The target is the beta subunit of a C-deglycosylation enzyme from Eubacteriales.

Target sequence: MLEMEALQYKGFRNLKKNDETVGFQVGIRFVAYRGPWLSQFRFKYVKVDGEKYGADVCTFFVHGVEYTYEEMLQDWRVKWNLQDVCYIHVRKPGGLASGNHKVQVIFWEVASYIPPFLDEMRMKQEDDPEDPSNTREMIIV

Starting binder sequence: HNMTEEERIEAIDEAFEEAEEMREERLDELYEMFKEFGGNVSEEEFEKLMKEIAKEIRKHMKEGKRSPPMDEDELSDFLEFLAELIAALLNQ

All structures and effects described here come from computation, not from experiment.

## Two leucines

What does I57L+F78L do to the binder? Predicted affinity is lower. Both leucines still rest against target Y113, and L57 adds target P115, but the binder's loop exchanges its hydrogen bonds to target W76 and S39 for others. Losing the aromatic ring at 78 may weaken packing, though neither substitution is tested alone.

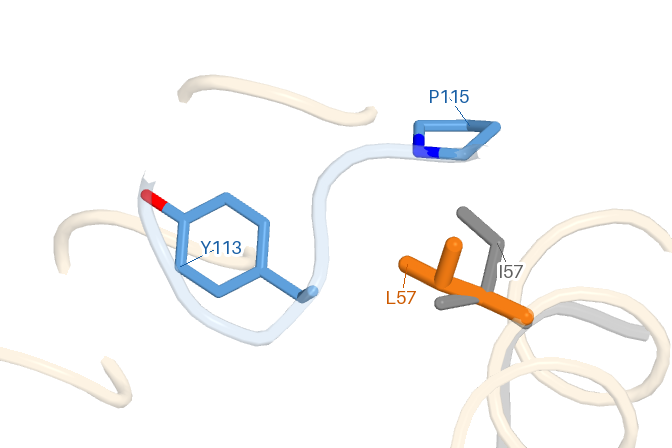
I57L is shown by target Y113 and P115, with the old side chain gray, the new one orange and target residues blue. Each close-up shows one of several predicted models, with close polar atoms joined by dashes; only those that persist from model to model count as bonds in the text.

## Shorter side chains

How does R66A+E74D fare? It is expected to help, and becomes the best design so far. Binder R66 lay near the likewise positive target R42. Alanine removes that pairing and gives up target L73, while keeping the backbone hydrogen bond to target S39 and contact with Q74. Binder D74 retains the salt bridge to target R34 without approaching the negative E109. Less repulsion at either site could explain the gain.

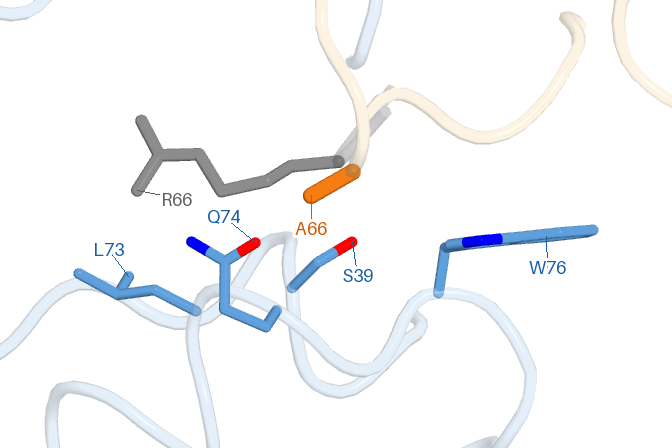
R66A is shown with target S39, L73, Q74 and W76.

## A charge reversal

Does M70I+D71R make a difference? Predicted affinity is about the same, so the pair is set aside. Binder I70 meets target Y113 as methionine did. At 71, the salt bridge to target R34 gives way to like charges near R34 and K79, but arginine packs against R34 and W37 and hydrogen-bonds to the G35 backbone. These effects may cancel.

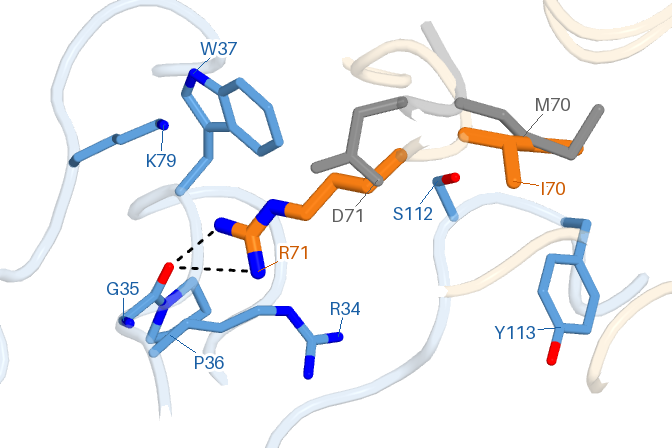
D71R+M70I is shown with target R34, G35, W37, K79 and Y113.

## Helices and loop together

What follows from R8W+P68L+D71N+F81M? Predicted affinity falls sharply, with no reliable placement of the binder. Each replaced residue had a role: R8 against target W76, P68 against W37, Q40 and S112, D71 paired with R34, and F81 across Y113, I114, P115 and L118. Any of these could be the costly loss.

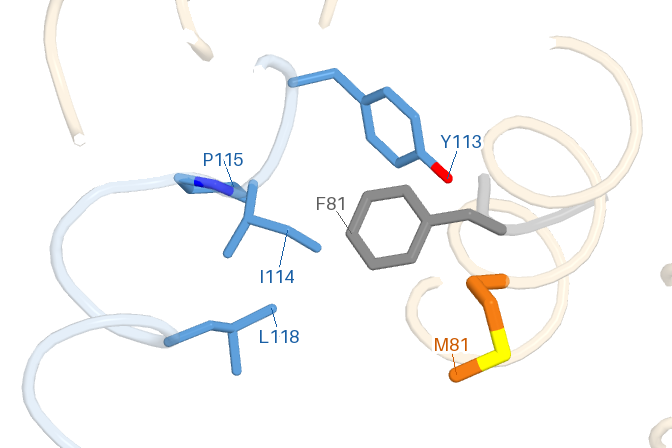
F81M, laid onto the earlier pose, is shown with target Y113, I114, P115 and L118.

## Three methionines

Would H60M+A66M+D71E+L85M improve the fit? It is expected to hurt badly, and no dependable complex emerges. Binder H60 lay against target P116, A66 sat by S39 and Q74, and L85 grazed L118. E71 keeps the charge that paired with target R34, but its added length and the flexible methionines may fit less well.

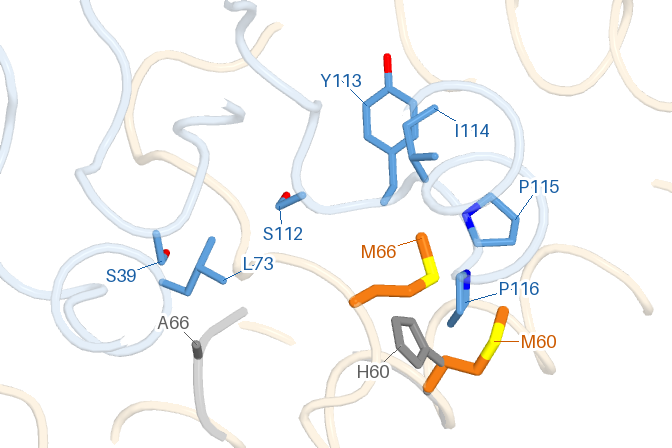
A66M+H60M, laid onto the earlier pose, is shown with target S39, L73 and P116.

## Phenylalanine and serine

What about K65F+P68S? Predicted affinity is far lower, and the binding position becomes uncertain. Binder K65 only brushed target Q74 and W76, whereas P68 nestled among W37, Q40 and S112. Serine offers less nonpolar surface and frees the backbone, making it the likelier culprit, though phenylalanine may contribute.

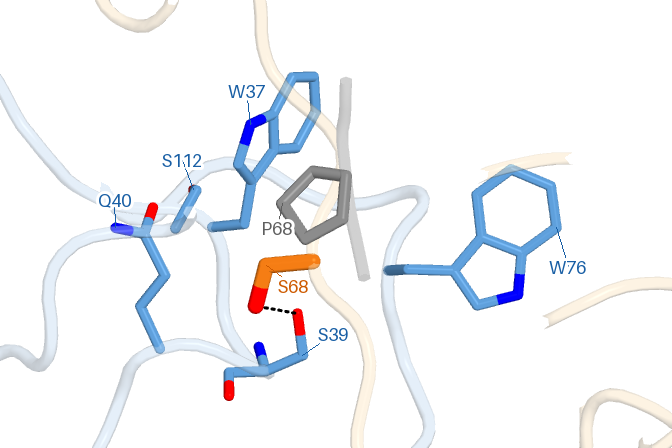
P68S is shown with target W37, Q40 and S112.

## Both acids by the arginine

How does the binder respond to T4Q+K65Q+D71L+D74E? The variant is expected to hurt. Both salt bridges to target R34 disappear: L71 merely leans on it, and E74 again lies near target E109. Binder Q4 gains contact with target R77, but M3 loses its hydrogen bond there, while Q65 only skims target Q74. The lost charge pairing is a plausible cause.

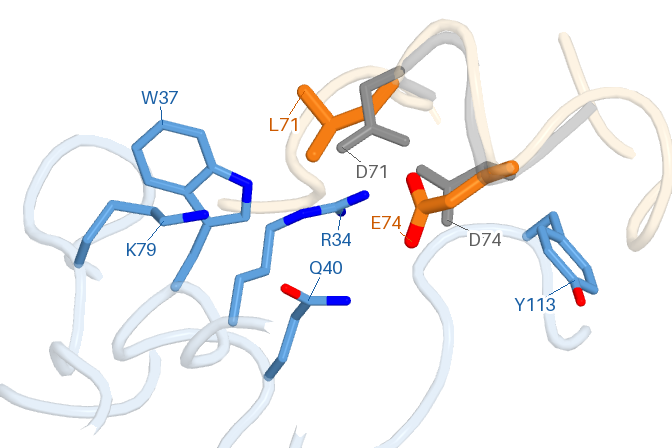
D74E+D71L is shown with target R34, W37 and K79.

## Around the target's tyrosine

Is M61Y+D77R an improvement? Predicted affinity drops steeply, leaving no trustworthy arrangement. Binder M61 fitted against target S112 and Y113, while D77 hardly reached Y113. A rigid ring may not fit where methionine could bend, and the charge reversal could add to the cost.

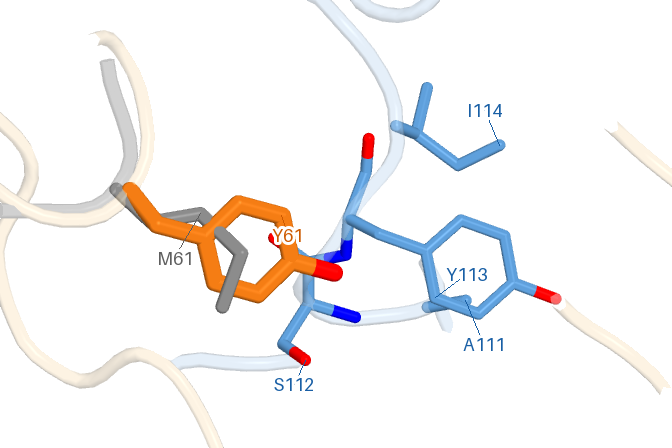
M61Y, laid onto the earlier pose, is shown with target A111, S112, Y113 and I114.

## Polar replacements

Where does H60N+F78E lead? It is expected to hurt greatly, with no convincing bound structure. The binder loses two rings, H60 against target P116 and F78 against target Y113. Placing a charge in this largely nonpolar patch probably carries a penalty for shedding water.

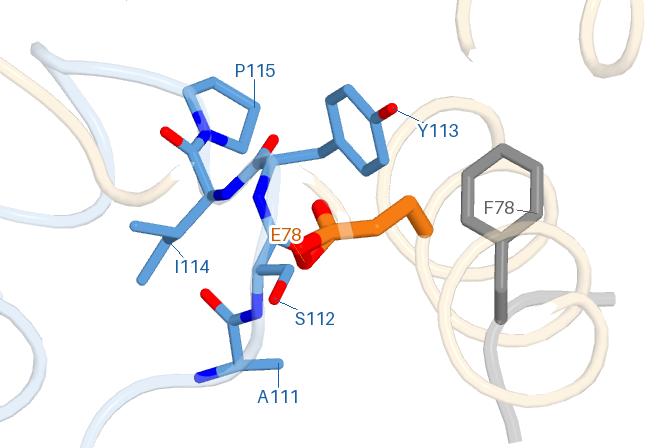
F78E is shown with target S112, Y113, I114 and P115.

## Lysine, leucine and polar groups

Can E5K+A66L+D71N+F78Y do better? Predicted affinity is much lower, and the binder finds no settled position. Its E5 was only marginally in touch with target R77. Leucine adds bulk by target S39, asparagine cannot keep the salt bridge to R34, and tyrosine brings a hydroxyl toward Y113. Their separate effects are unknown.

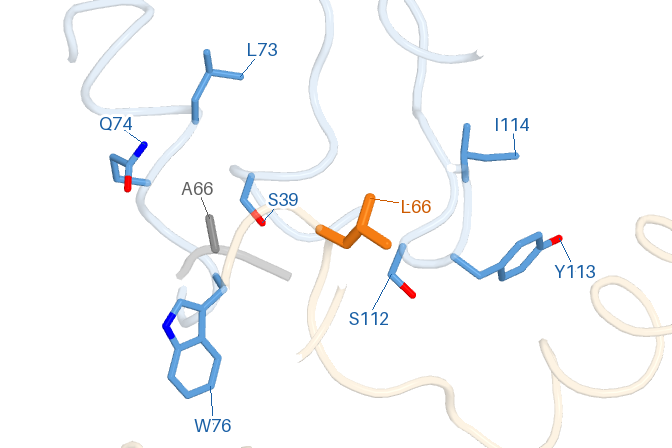
A66L, laid onto the earlier pose, is shown with target S39, L73, Q74 and W76.

## A different set of rings

What happens with H60F+K65Y+D71Q+F78H? A large loss of affinity is predicted, without a credible complex. The binder's rings against target P116 and Y113 both change, another arrives near target Q74, and the acid at 71 is neutralized. Aromatic character alone seems insufficient to preserve the fit.

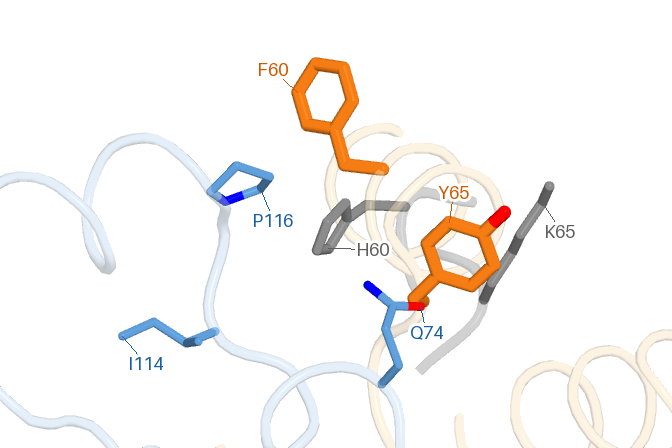
K65Y+H60F is shown with target Q74, I114 and P116.

## Moving an acid

Does M70D+D71Q suit the target? It is expected to hurt severely. Binder D70 forms salt bridges with target R34 and K79 but abandons Y113, and Q71 scarcely reaches R34. Although binder S67 gains target W37, P68 loses it, and A66 lets go of target S39 and Q74. The new charge pairs may draw the loop away from more valuable contacts.

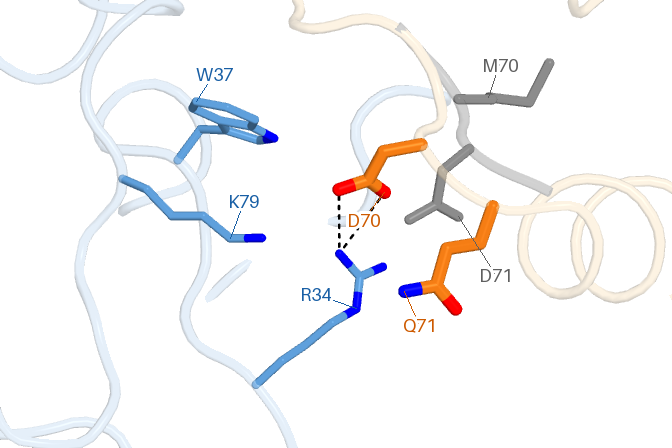
M70D+D71Q is shown with target R34, W37 and K79, the old binder laid onto the new pose.

## Glycine in the loop

How does E56K+M61Y+A66G+F78M compare? Predicted affinity is far lower, and no placement is reliable. Binder E56 had no lasting target contact, but M61 and F78 both packed against target Y113. Glycine may also loosen the loop at target S39. This second loss involving M61Y casts suspicion on it without isolating it.

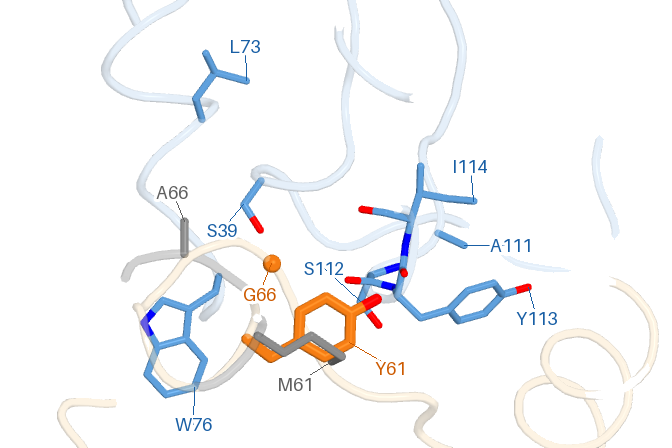
M61Y+A66G, laid onto the earlier pose, is shown with target S39, W76, S112 and Y113.

## Revisiting arginine

What comes of M3I+R8I+A66R+L85W? It is expected to hurt heavily, leaving the complex poorly defined. Binder M3 and R8 both lay against target W76, and tryptophan adds considerable bulk near target L118. R66 may revive the repulsion with target R42, but the starting design accommodated it, so the other substitutions probably contribute.

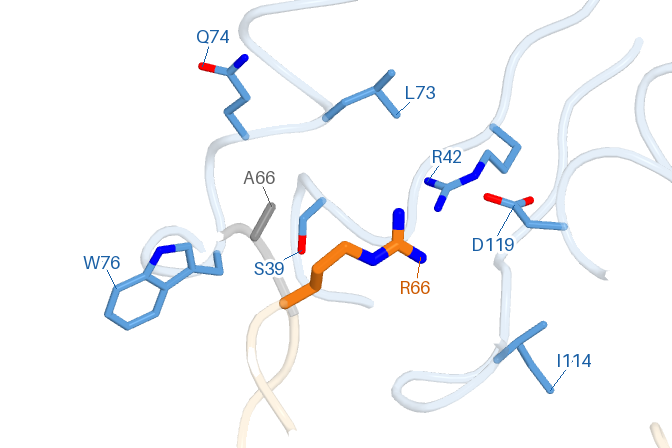
A66R is shown with target S39, R42, L73 and Q74.

## Larger rings and a valine

Would M61F+A66G+S76V+F78Y hold the target better? Predicted affinity is again much lower, with no dependable structure. Binder S76 made no consistent contact, while M61 and F78 met target Y113 and A66 bonded to target S39. Like tyrosine, phenylalanine may be too bulky at 61, though glycine or the other changes could be responsible.

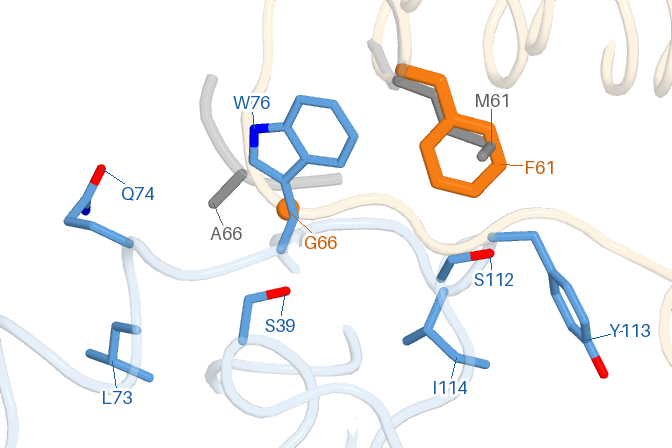
M61F+A66G, laid onto the earlier pose, is shown with target S39, Q74, S112 and Y113.

## An earlier pair in new company

What does K65A+M70I+D71R+D73E bring? Predicted affinity is higher, and all four substitutions are kept. Binder A65 makes a backbone hydrogen bond to target W76, where lysine had only a glancing contact, and E73 just reaches target R34. I70 and R71 repeat their earlier contacts with target Y113, R34, G35 and W37. That pair was neutral alone, so the gain probably depends on K65A, D73E or both, perhaps together with it.

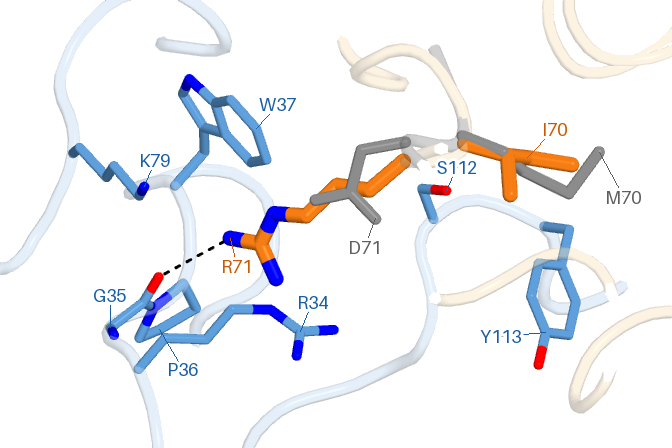
D71R+M70I is shown with target R34, G35, W37, K79 and Y113.

## What the predictions favor

The best design overall carries K65A+R66A+M70I+D71R+D73E+E74D and has higher predicted affinity than the start.

Final binder sequence: HNMTEEERIEAIDEAFEEAEEMREERLDELYEMFKEFGGNVSEEEFEKLMKEIAKEIRKHMKEGAASPPIREEDLSDFLEFLAELIAALLNQ

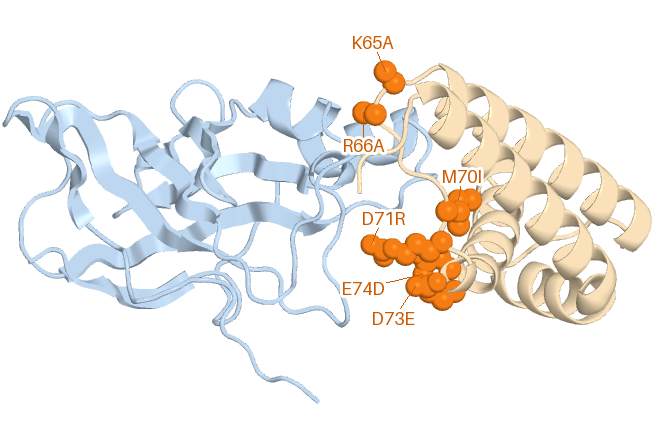
The final complex is shown with the target pale blue, the binder pale orange and side chains that differ from the start as orange spheres.

The predictions favor nonpolar packing around target Y113, supplied by binder I57, M61, I70, F78 and F81. Binder H60, F81 and L85 extend it over target P115 to L118, while M3 and R8 cover target W76.

In the binder's loop, they favor alanines at 65 and 66, whose backbones bond to target W76 and S39, and proline at 68 against target W37, Q40 and S112. Target R34 suits a short acid at binder 74, while 71 can be aspartate or an arginine that packs and hydrogen-bonds.

Changes to avoid include rings at binder 61, glycine or bulk at 66, replacing P68 or F78, an acid at 70, and losing both salt bridges to target R34. These cautions rest on combined substitutions, so each is an inference about the individual position.